Client: The target is large ribosomal subunit protein bL21 from the Microgenomates group.

Target sequence: MKYAIIRVKGQQFKVSENDEIEVNNVAQESLKNLEPEVLFYADGEQVKIGNPTLSEVKVDLKFIKNFSDKKITIRKFKAKVGYRRKRGYRPQKTLLRVEKISVS

Starting nanobody, numbered sequentially along the chain: EVQLVESGGGLVQPGGSLRLSCVGSGRFFDAILVGWYRQAPGQEPEFLARIIEGVYIYYADSVKGRFTISRDLAKSTVYLQMDYLKPEDTAVYYCNAWVFEEGKEAWGQGTQVTVSS

Predicted starting complex, target first:
């Protein structure tokens, strides 16, 4: 088995090649600067542990799409007596594919 | 935060056996990797054994067939059974773990094993 544990936008993921991960939305201009931190690598008995990161392991991510996640209801207000109705909030997400995990 | 405590070291005669224990706290049950190393004075640390993903077990060639790593999830404990001990096995023995939620490696403070007549 071959996988890495990476950190992207403050979130950690256990990934193999061709896996897809969902991260908090990435602005278009930031896509070209999206570099995962590699924390852990395993390939059979070959194990590399970052301190805290591994510079010798690279994980290539491909942008797939932006999308809205599941609706989150925040608050309700009634307009009649100063109450207002508020719409739910839908967090924006970015879908990425793990293209390649390589060791220099 | 995970903390690890080794125990079970001591003095043993050549050919004897010891079982080391590594008790983990916190998120230890989530460890991706749990393993054992040893270090003799003036030497670099030597890898001995590890469990990856709770199921994949690997041994260094120097101890294969003599040492056995195992775990007891209910007790948050990982063991190193050491058989047929030799004077060359004298060292401080350390356990370590890599815990996903922490994103980092944790180490114990070590337990001394001395193999001598």
């Amino acid at each position: 088995m071959k996988y890495a544990i990476i950190r992207v936008k403050g979130q950690q993921f256990k990934v193999s090649e061709n896996d897809e991960i969902e991260v908090n939305n990435v602005a278009q201009e930031s896509l070209k600067n999206l570099e995962p931190e590699v924390l852990f690598y395993a390939d059979g008995e070959q194990v590399k542990i970052g301190n805290p990161t591994l510079s010798e392991v690279k994980v290539d991510l491909k942008f797939i799409k932006n999308f809205s996640d599941k609706k989150i209801t925040i608050r309700k207000f009634k307009a009649k007596v100063g109450y207002r109705r508020k719409r739910g909030y839908r967090p924006q997400k970015t879908l990425l594919r793990v293209e390649k995990i390589s060791v220099s | 935060e995970v903390q690890l405590v080794e125990s079970g070291g001591g003095l043993v005669q050549p050919g004897g056996s010891l079982r080391l224990s590594c008790v983990g706290s916190g998120r230890f049950f989530d460890a991706i990797l749990v393993g054992w190393y040893r270090q003799a004075p003036g030497q670099e640390p030597e890898f001995l054994a590890r469990i990856i993903e709770g199921v994949y077990i690997y041994y260094a060639d120097s101890v294969k067939g003599r040492f056995t790593i195992s775990r007891d999830l209910a007790k948050s404990t990982v063991y190193l059974q050491m058989d047929y001990l030799k004077p060359e096995d004298t060292a401080v023995y350390y356990c370590n773990a890599w815990v996903f939620e922490e994103g980092k490696e944790a180490w114990g403070q070590g337990t001394q094993v001395t193999v001598s007549s």

Consultant: All structures here, and all verdicts on whether a change strengthens, weakens or preserves binding, are computed rather than measured.

Client: What does F100Y do in the first round?

Consultant: It is predicted to be very harmful. The binder's F100, in CDR3, rests against target I5, Q12 and F13, and its backbone hydrogen bonds to Q12. Tyrosine adds only a hydroxyl, yet the variant has no reliable placement to show what goes wrong.

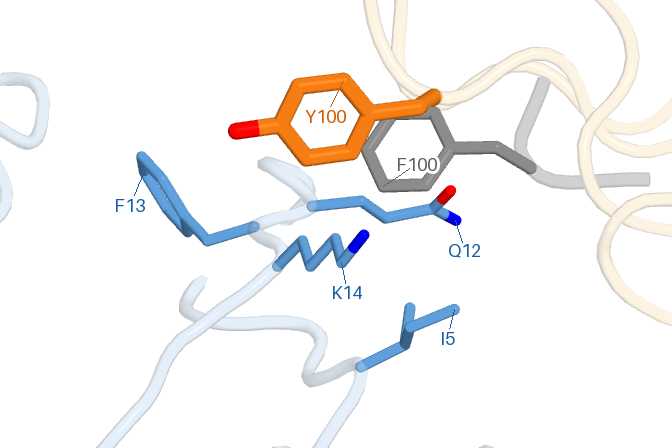
F100Y near target I5, Q12, F13 and K14, with the old side chain gray, the new one orange and target residues blue. The close-ups each come from a single predicted structure, whose polar contacts are dashed; the description keeps to bonds found in a majority of the models.

Client: What about I32G, F100I and G103V?

Consultant: Predicted binding is far weaker, with no dependable binding mode. Glycine removes the CDR1 side chain that covers target I5 and F40, isoleucine replaces the ring at binder position 100, and valine adds bulk near target R7, Q12 and L39. Lost hydrophobic contact is a plausible cause.

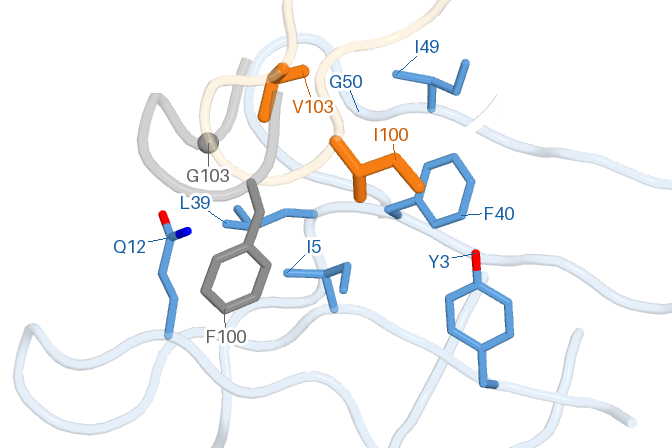
F100I and G103V with target I5, Q12, L39 and F40.

Client: And F100Y combined with Y56H and Y58H?

Consultant: That set is predicted to be harmless, so the parent stays. In CDR2, binder position 56 gives up target M1 and only grazes G44 and E45, while position 58 loses its hold on those two. The binder's Y100 keeps the phenylalanine's contacts and adds hydrogen bonds to the backbone of target Q12 and F13. Tyrosine can therefore fit, and the contacts don't explain why it fares so differently alone.

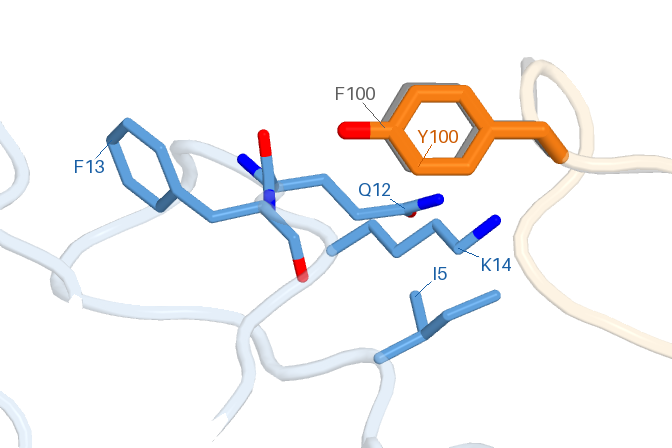
F100Y beside target I5, Q12, F13 and K14.

Client: How do Y58G, G103Y and E105Q fare?

Consultant: The variant is predicted to bind worse, and in a different orientation. Binder position 58 loses its packing on target G44 and E45 and its hydrogen bond to the G44 backbone. In CDR3, the new Y103 lies against target Q11, while position 105 leaves target I49 and merely brushes Q12.

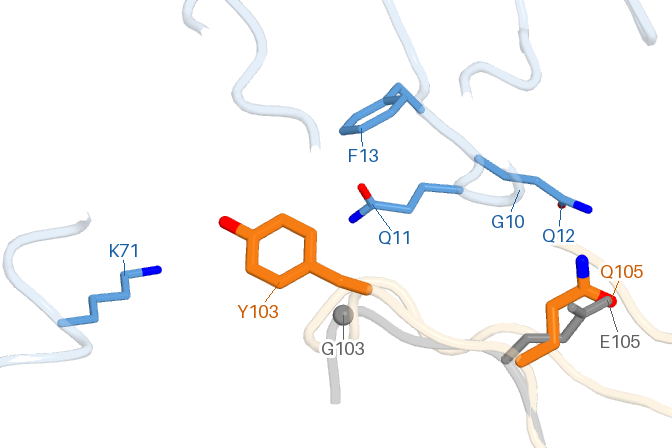
G103Y and E105Q near target Q11, Q12 and F13, with the old binder superimposed on the new pose.

Client: Suppose we take I32L, Y56V and G103S.

Consultant: They are predicted to be very harmful, leaving the binder's position uncertain. Leucine reshapes the side chain against target I5 and F40, valine shortens the one reaching target M1, and serine replaces a flexible glycine. Any of these could be responsible.

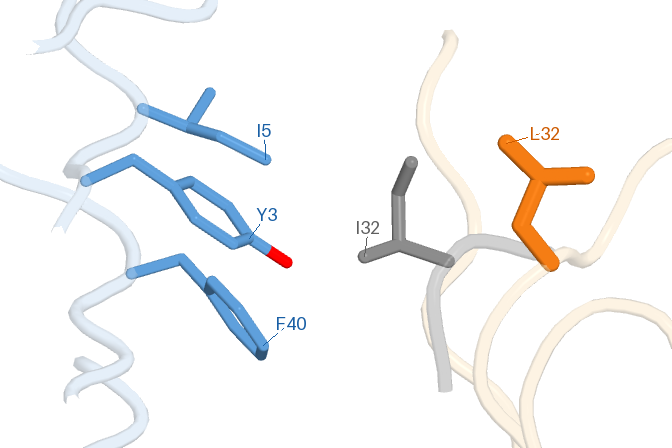
I32L near target Y3, I5 and F40, with the variant placed in the parent's pose.

Client: What happens with L33F, E53D and W98Q?

Consultant: Predicted binding is much weaker, and no convincing complex forms. In the parent, L33 touches target F40, E53 hydrogen bonds to target Y3 and forms a salt bridge with K14, and W98 covers target I5, L39 and F40. Polar glutamine probably suits that greasy patch poorly, though it isn't tested alone.

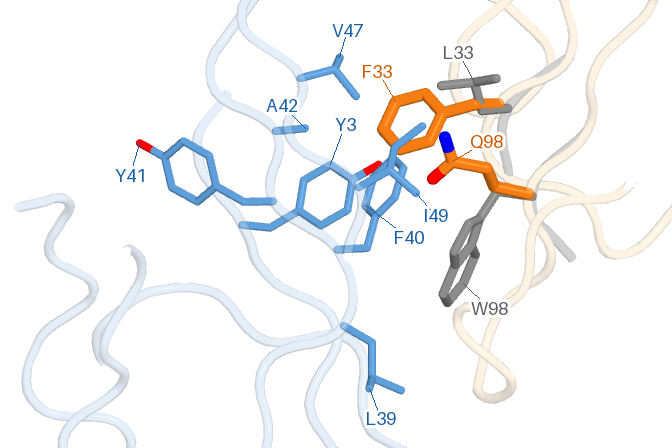
W98Q and L33F near target L39, F40 and I49, with the variant placed in the parent's pose.

Client: Next, Y58K, F100L and E105L?

Consultant: This design is predicted to bind worse. The binder's L100 retains target I5 and the backbone hydrogen bond to Q12, but no longer packs against Q12 or F13, perhaps because it lacks a broad ring. Binder L105 stays on target I49. Binder K58 only skims target E45, while binder I52 and Y56 pick up target E45 and G44, respectively.

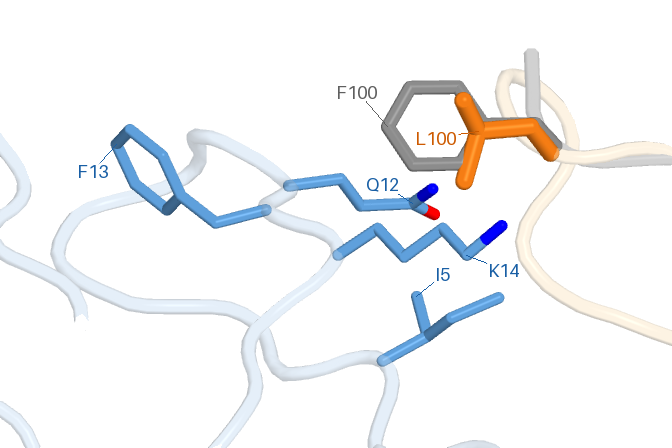
F100L beside target I5, Q12, F13 and K14.

Client: What about E53D, Y58K and W98F?

Consultant: Together they are predicted to be helpful, and this becomes the parent. The binder's F98 keeps target I5, L39 and F40 and also reaches I49, suggesting that the smaller ring fits this hydrophobic surface well. Binder D53 loses the salt bridge to target K14, but still hydrogen bonds to Y3 and now packs against it. Binder K58 contributes little direct contact, while binder I52 gains target E45, and binder Y56 gains both G44 and E45. The credit belongs to the set.

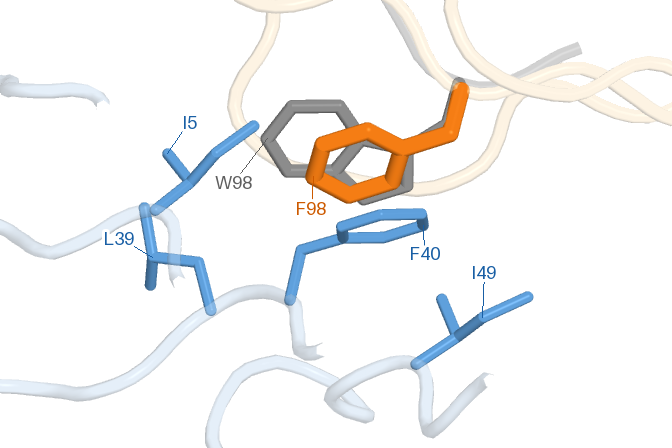
W98F among target I5, L39, F40 and I49.

Client: From that parent, D53I alone?

Consultant: Predicted binding is far weaker, with no trustworthy placement. Isoleucine cannot make the aspartate's hydrogen bond to target Y3, which suggests that this spot needs a polar partner.

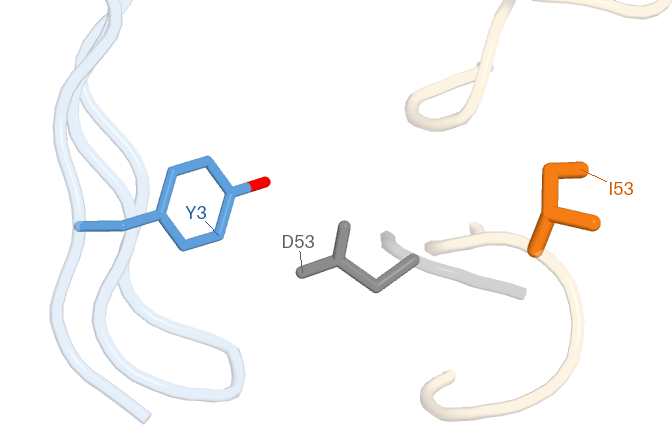
D53I beside target Y3, with the variant placed in the parent's pose.

Client: And L33Q alone?

Consultant: It is predicted to be very harmful, and the binder finds no clear seat. The parent's L33, in CDR1, lies against target F40 and I49. An amide there would probably lose contact with water without finding a hydrogen bond partner on those nonpolar side chains.

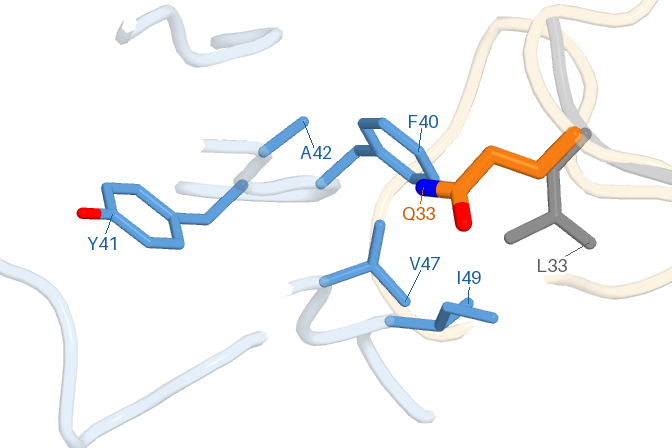
L33Q near target F40, V47 and I49, with the variant placed in the parent's pose.

Client: How about L33V, D53G and F98M?

Consultant: The variant is predicted to bind much worse, without a credible arrangement. Valine shortens the reach toward target F40 and I49, glycine removes the side chain bonding to target Y3, and flexible methionine replaces the ring over target I5, L39, F40 and I49. Their separate costs are unknown.

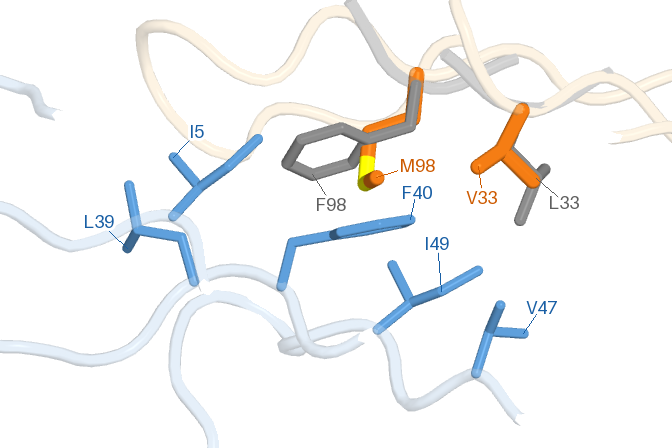
F98M and L33V near target I5, L39, F40 and I49, with the variant placed in the parent's pose.

Client: What does E105L do by itself?

Consultant: Predicted binding is stronger, so the change is carried forward. Binder position 105 contacts target I49 both before and after. The likely gain is that a hydrocarbon side chain replaces a charged one against isoleucine. The same change appears earlier in a set predicted to bind worse, so a group's result can conceal a useful member.

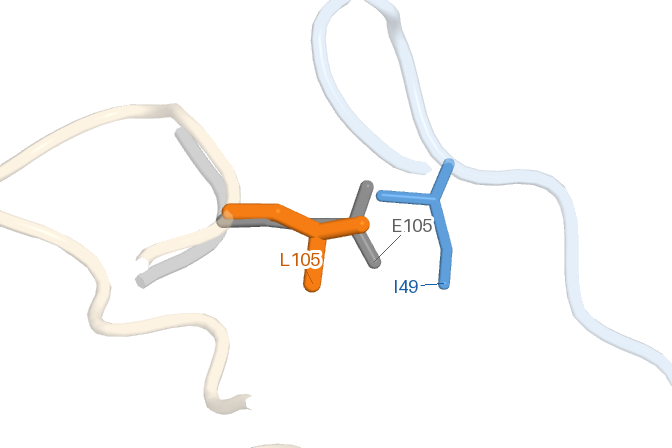
E105L beside target I49.

Client: Then I52L, Y56I and E102D?

Consultant: This combination is predicted to bind better and becomes the parent. In CDR2, position 52 keeps target V47 and trades E45 for F40 and A42, more natural neighbors for a nonpolar side chain. Binder I56 keeps target E45 but releases G44, and D102, like the glutamate before it, only brushes target R7 and Q12. Binder I32 also gains packing on target I5, and binder R50 a hydrogen bond to the target's E45 backbone. The leucine is a plausible contributor, but it is not isolated.

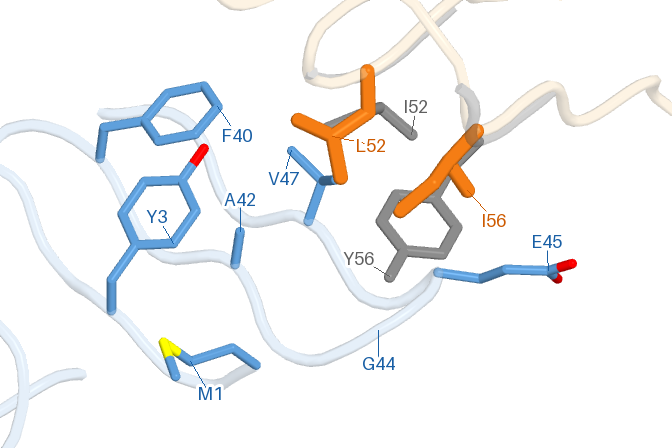
I52L and Y56I near target F40, A42, G44, E45 and V47.

Client: What comes of R50Y, E101R and G103Y?

Consultant: They are predicted to be very harmful. The binder's Y50 preserves the arginine's contacts with target V47 and the E45 backbone, while position 101 loses its faint touch on target Q12. Binder Y103 hydrogen bonds to target Q12 and packs on Q12 and L39, and binder D53 gains a salt bridge to target K14. However, binder F98 loses target L39, and binder F100 loses its backbone hydrogen bond to target Q12. The bulky Y103 may displace interactions worth more than its own.

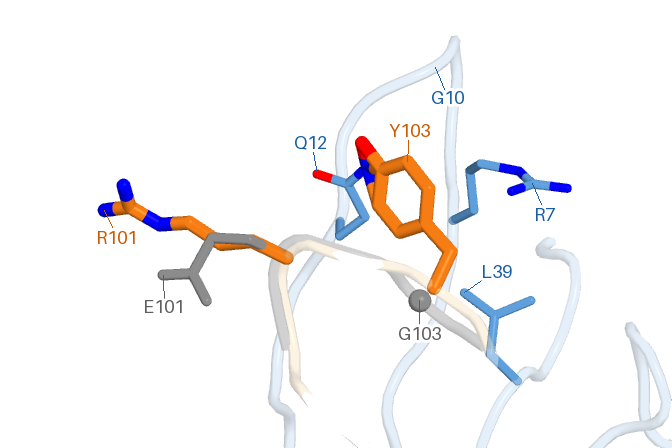
G103Y and E101R near target R7, G10, Q12 and L39.

Client: And L33Y, L52M and F98R?

Consultant: Predicted binding is much weaker, with no well-defined complex. All three positions contact target F40 in the parent. Arginine brings a charge to that nonpolar surface, tyrosine adds bulk and a hydroxyl, and methionine alters the shape, so several things could be unfavorable.

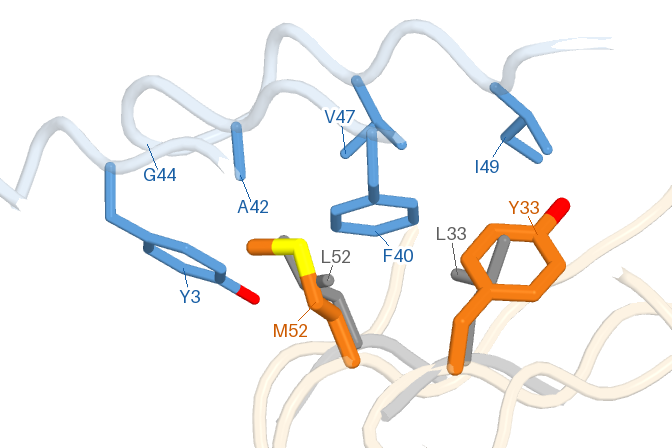
L52M and L33Y near target F40, A42, V47 and I49.

Client: What about I56V, F98K and D102N?

Consultant: This variant is predicted to bind far worse, and its placement is unresolved. Valine trims the side chain on target E45, and asparagine removes a charge near target R7. I suspect the lysine most, since it puts a charge where the ring covered target I5, L39, F40 and I49.

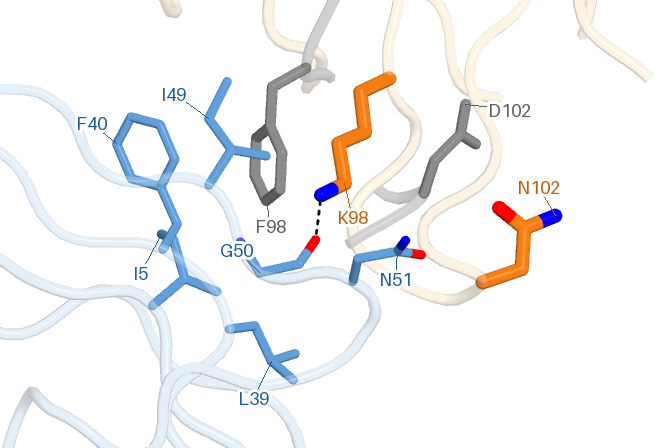
F98K and D102N with target I5, L39, F40 and I49.

Client: How do L33F, F98I and F100L do?

Consultant: They are predicted to be very harmful, although all are hydrophobic. Binder F33 adds target V47 to F40 and I49, and binder I32 and D53 gain target Y3 and K14, respectively. But binder I98 loses target I5 and L39, binder L100 loses target I5 and the backbone hydrogen bond to Q12, and binder R50 leaves target V47. Shape and reach appear to matter as well as greasiness.

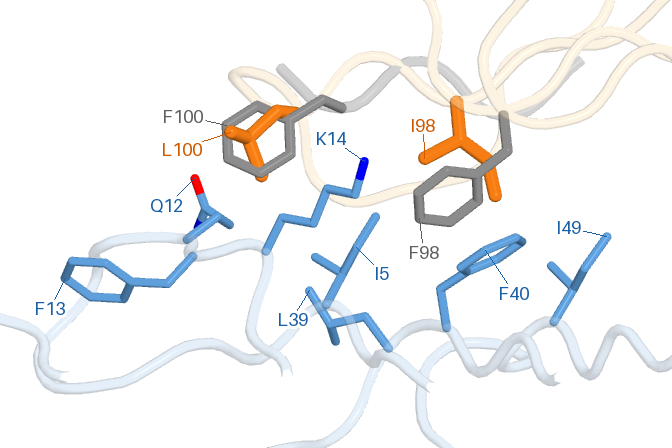
F100L and F98I with target I5, Q12, F13, L39, F40 and I49.

Client: Which design is best overall?

Consultant: The one carrying I52L, E53D, Y56I, Y58K, W98F, E102D and E105L. It is predicted to bind far better than the start, with a confidently modelled interface.

Final sequence: EVQLVESGGGLVQPGGSLRLSCVGSGRFFDAILVGWYRQAPGQEPEFLARILDGVIIKYADSVKGRFTISRDLAKSTVYLQMDYLKPEDTAVYYCNAFVFEDGKLAWGQGTQVTVSS

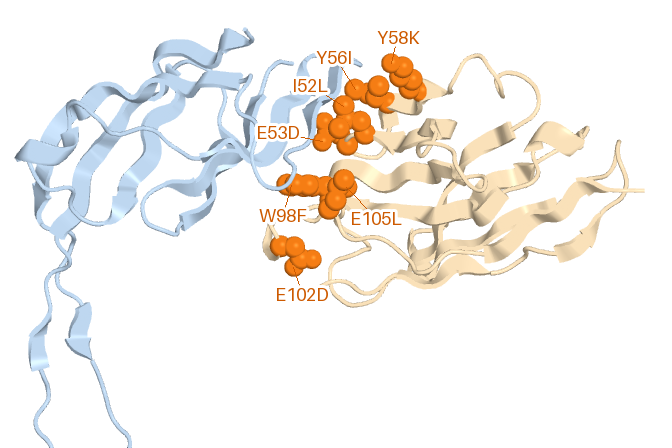
The whole final complex, with the target pale blue, the binder pale orange and side chains that differ from the start as orange spheres.

Client: What does this target want from a binder?

Consultant: The predictions favor well-fitted nonpolar cover for the target's strand residues I5, L39, F40, A42, V47 and I49. The binder supplies it through I32, L33, L52, F98 and L105, with single changes supporting leucine over glutamine at 33 and over glutamate at 105. They also favor a ring at binder position 100, most dependably phenylalanine, lying against target I5, Q12, F13 and K14 while its backbone hydrogen bonds to Q12.

At the edge, the favored design has binder D53 hydrogen bonding to target Y3, binder R50 touching target V47 and bonding to the E45 backbone, and binder I56 against target E45. A salt bridge to target K14 appears dispensable.

The predictions argue against a nonpolar residue at binder position 53 and a polar one at 33. Less certainly, because these changes come only in groups, they argue against giving up the rings at 98 and 100, placing charge at 98, or enlarging the binder's G103.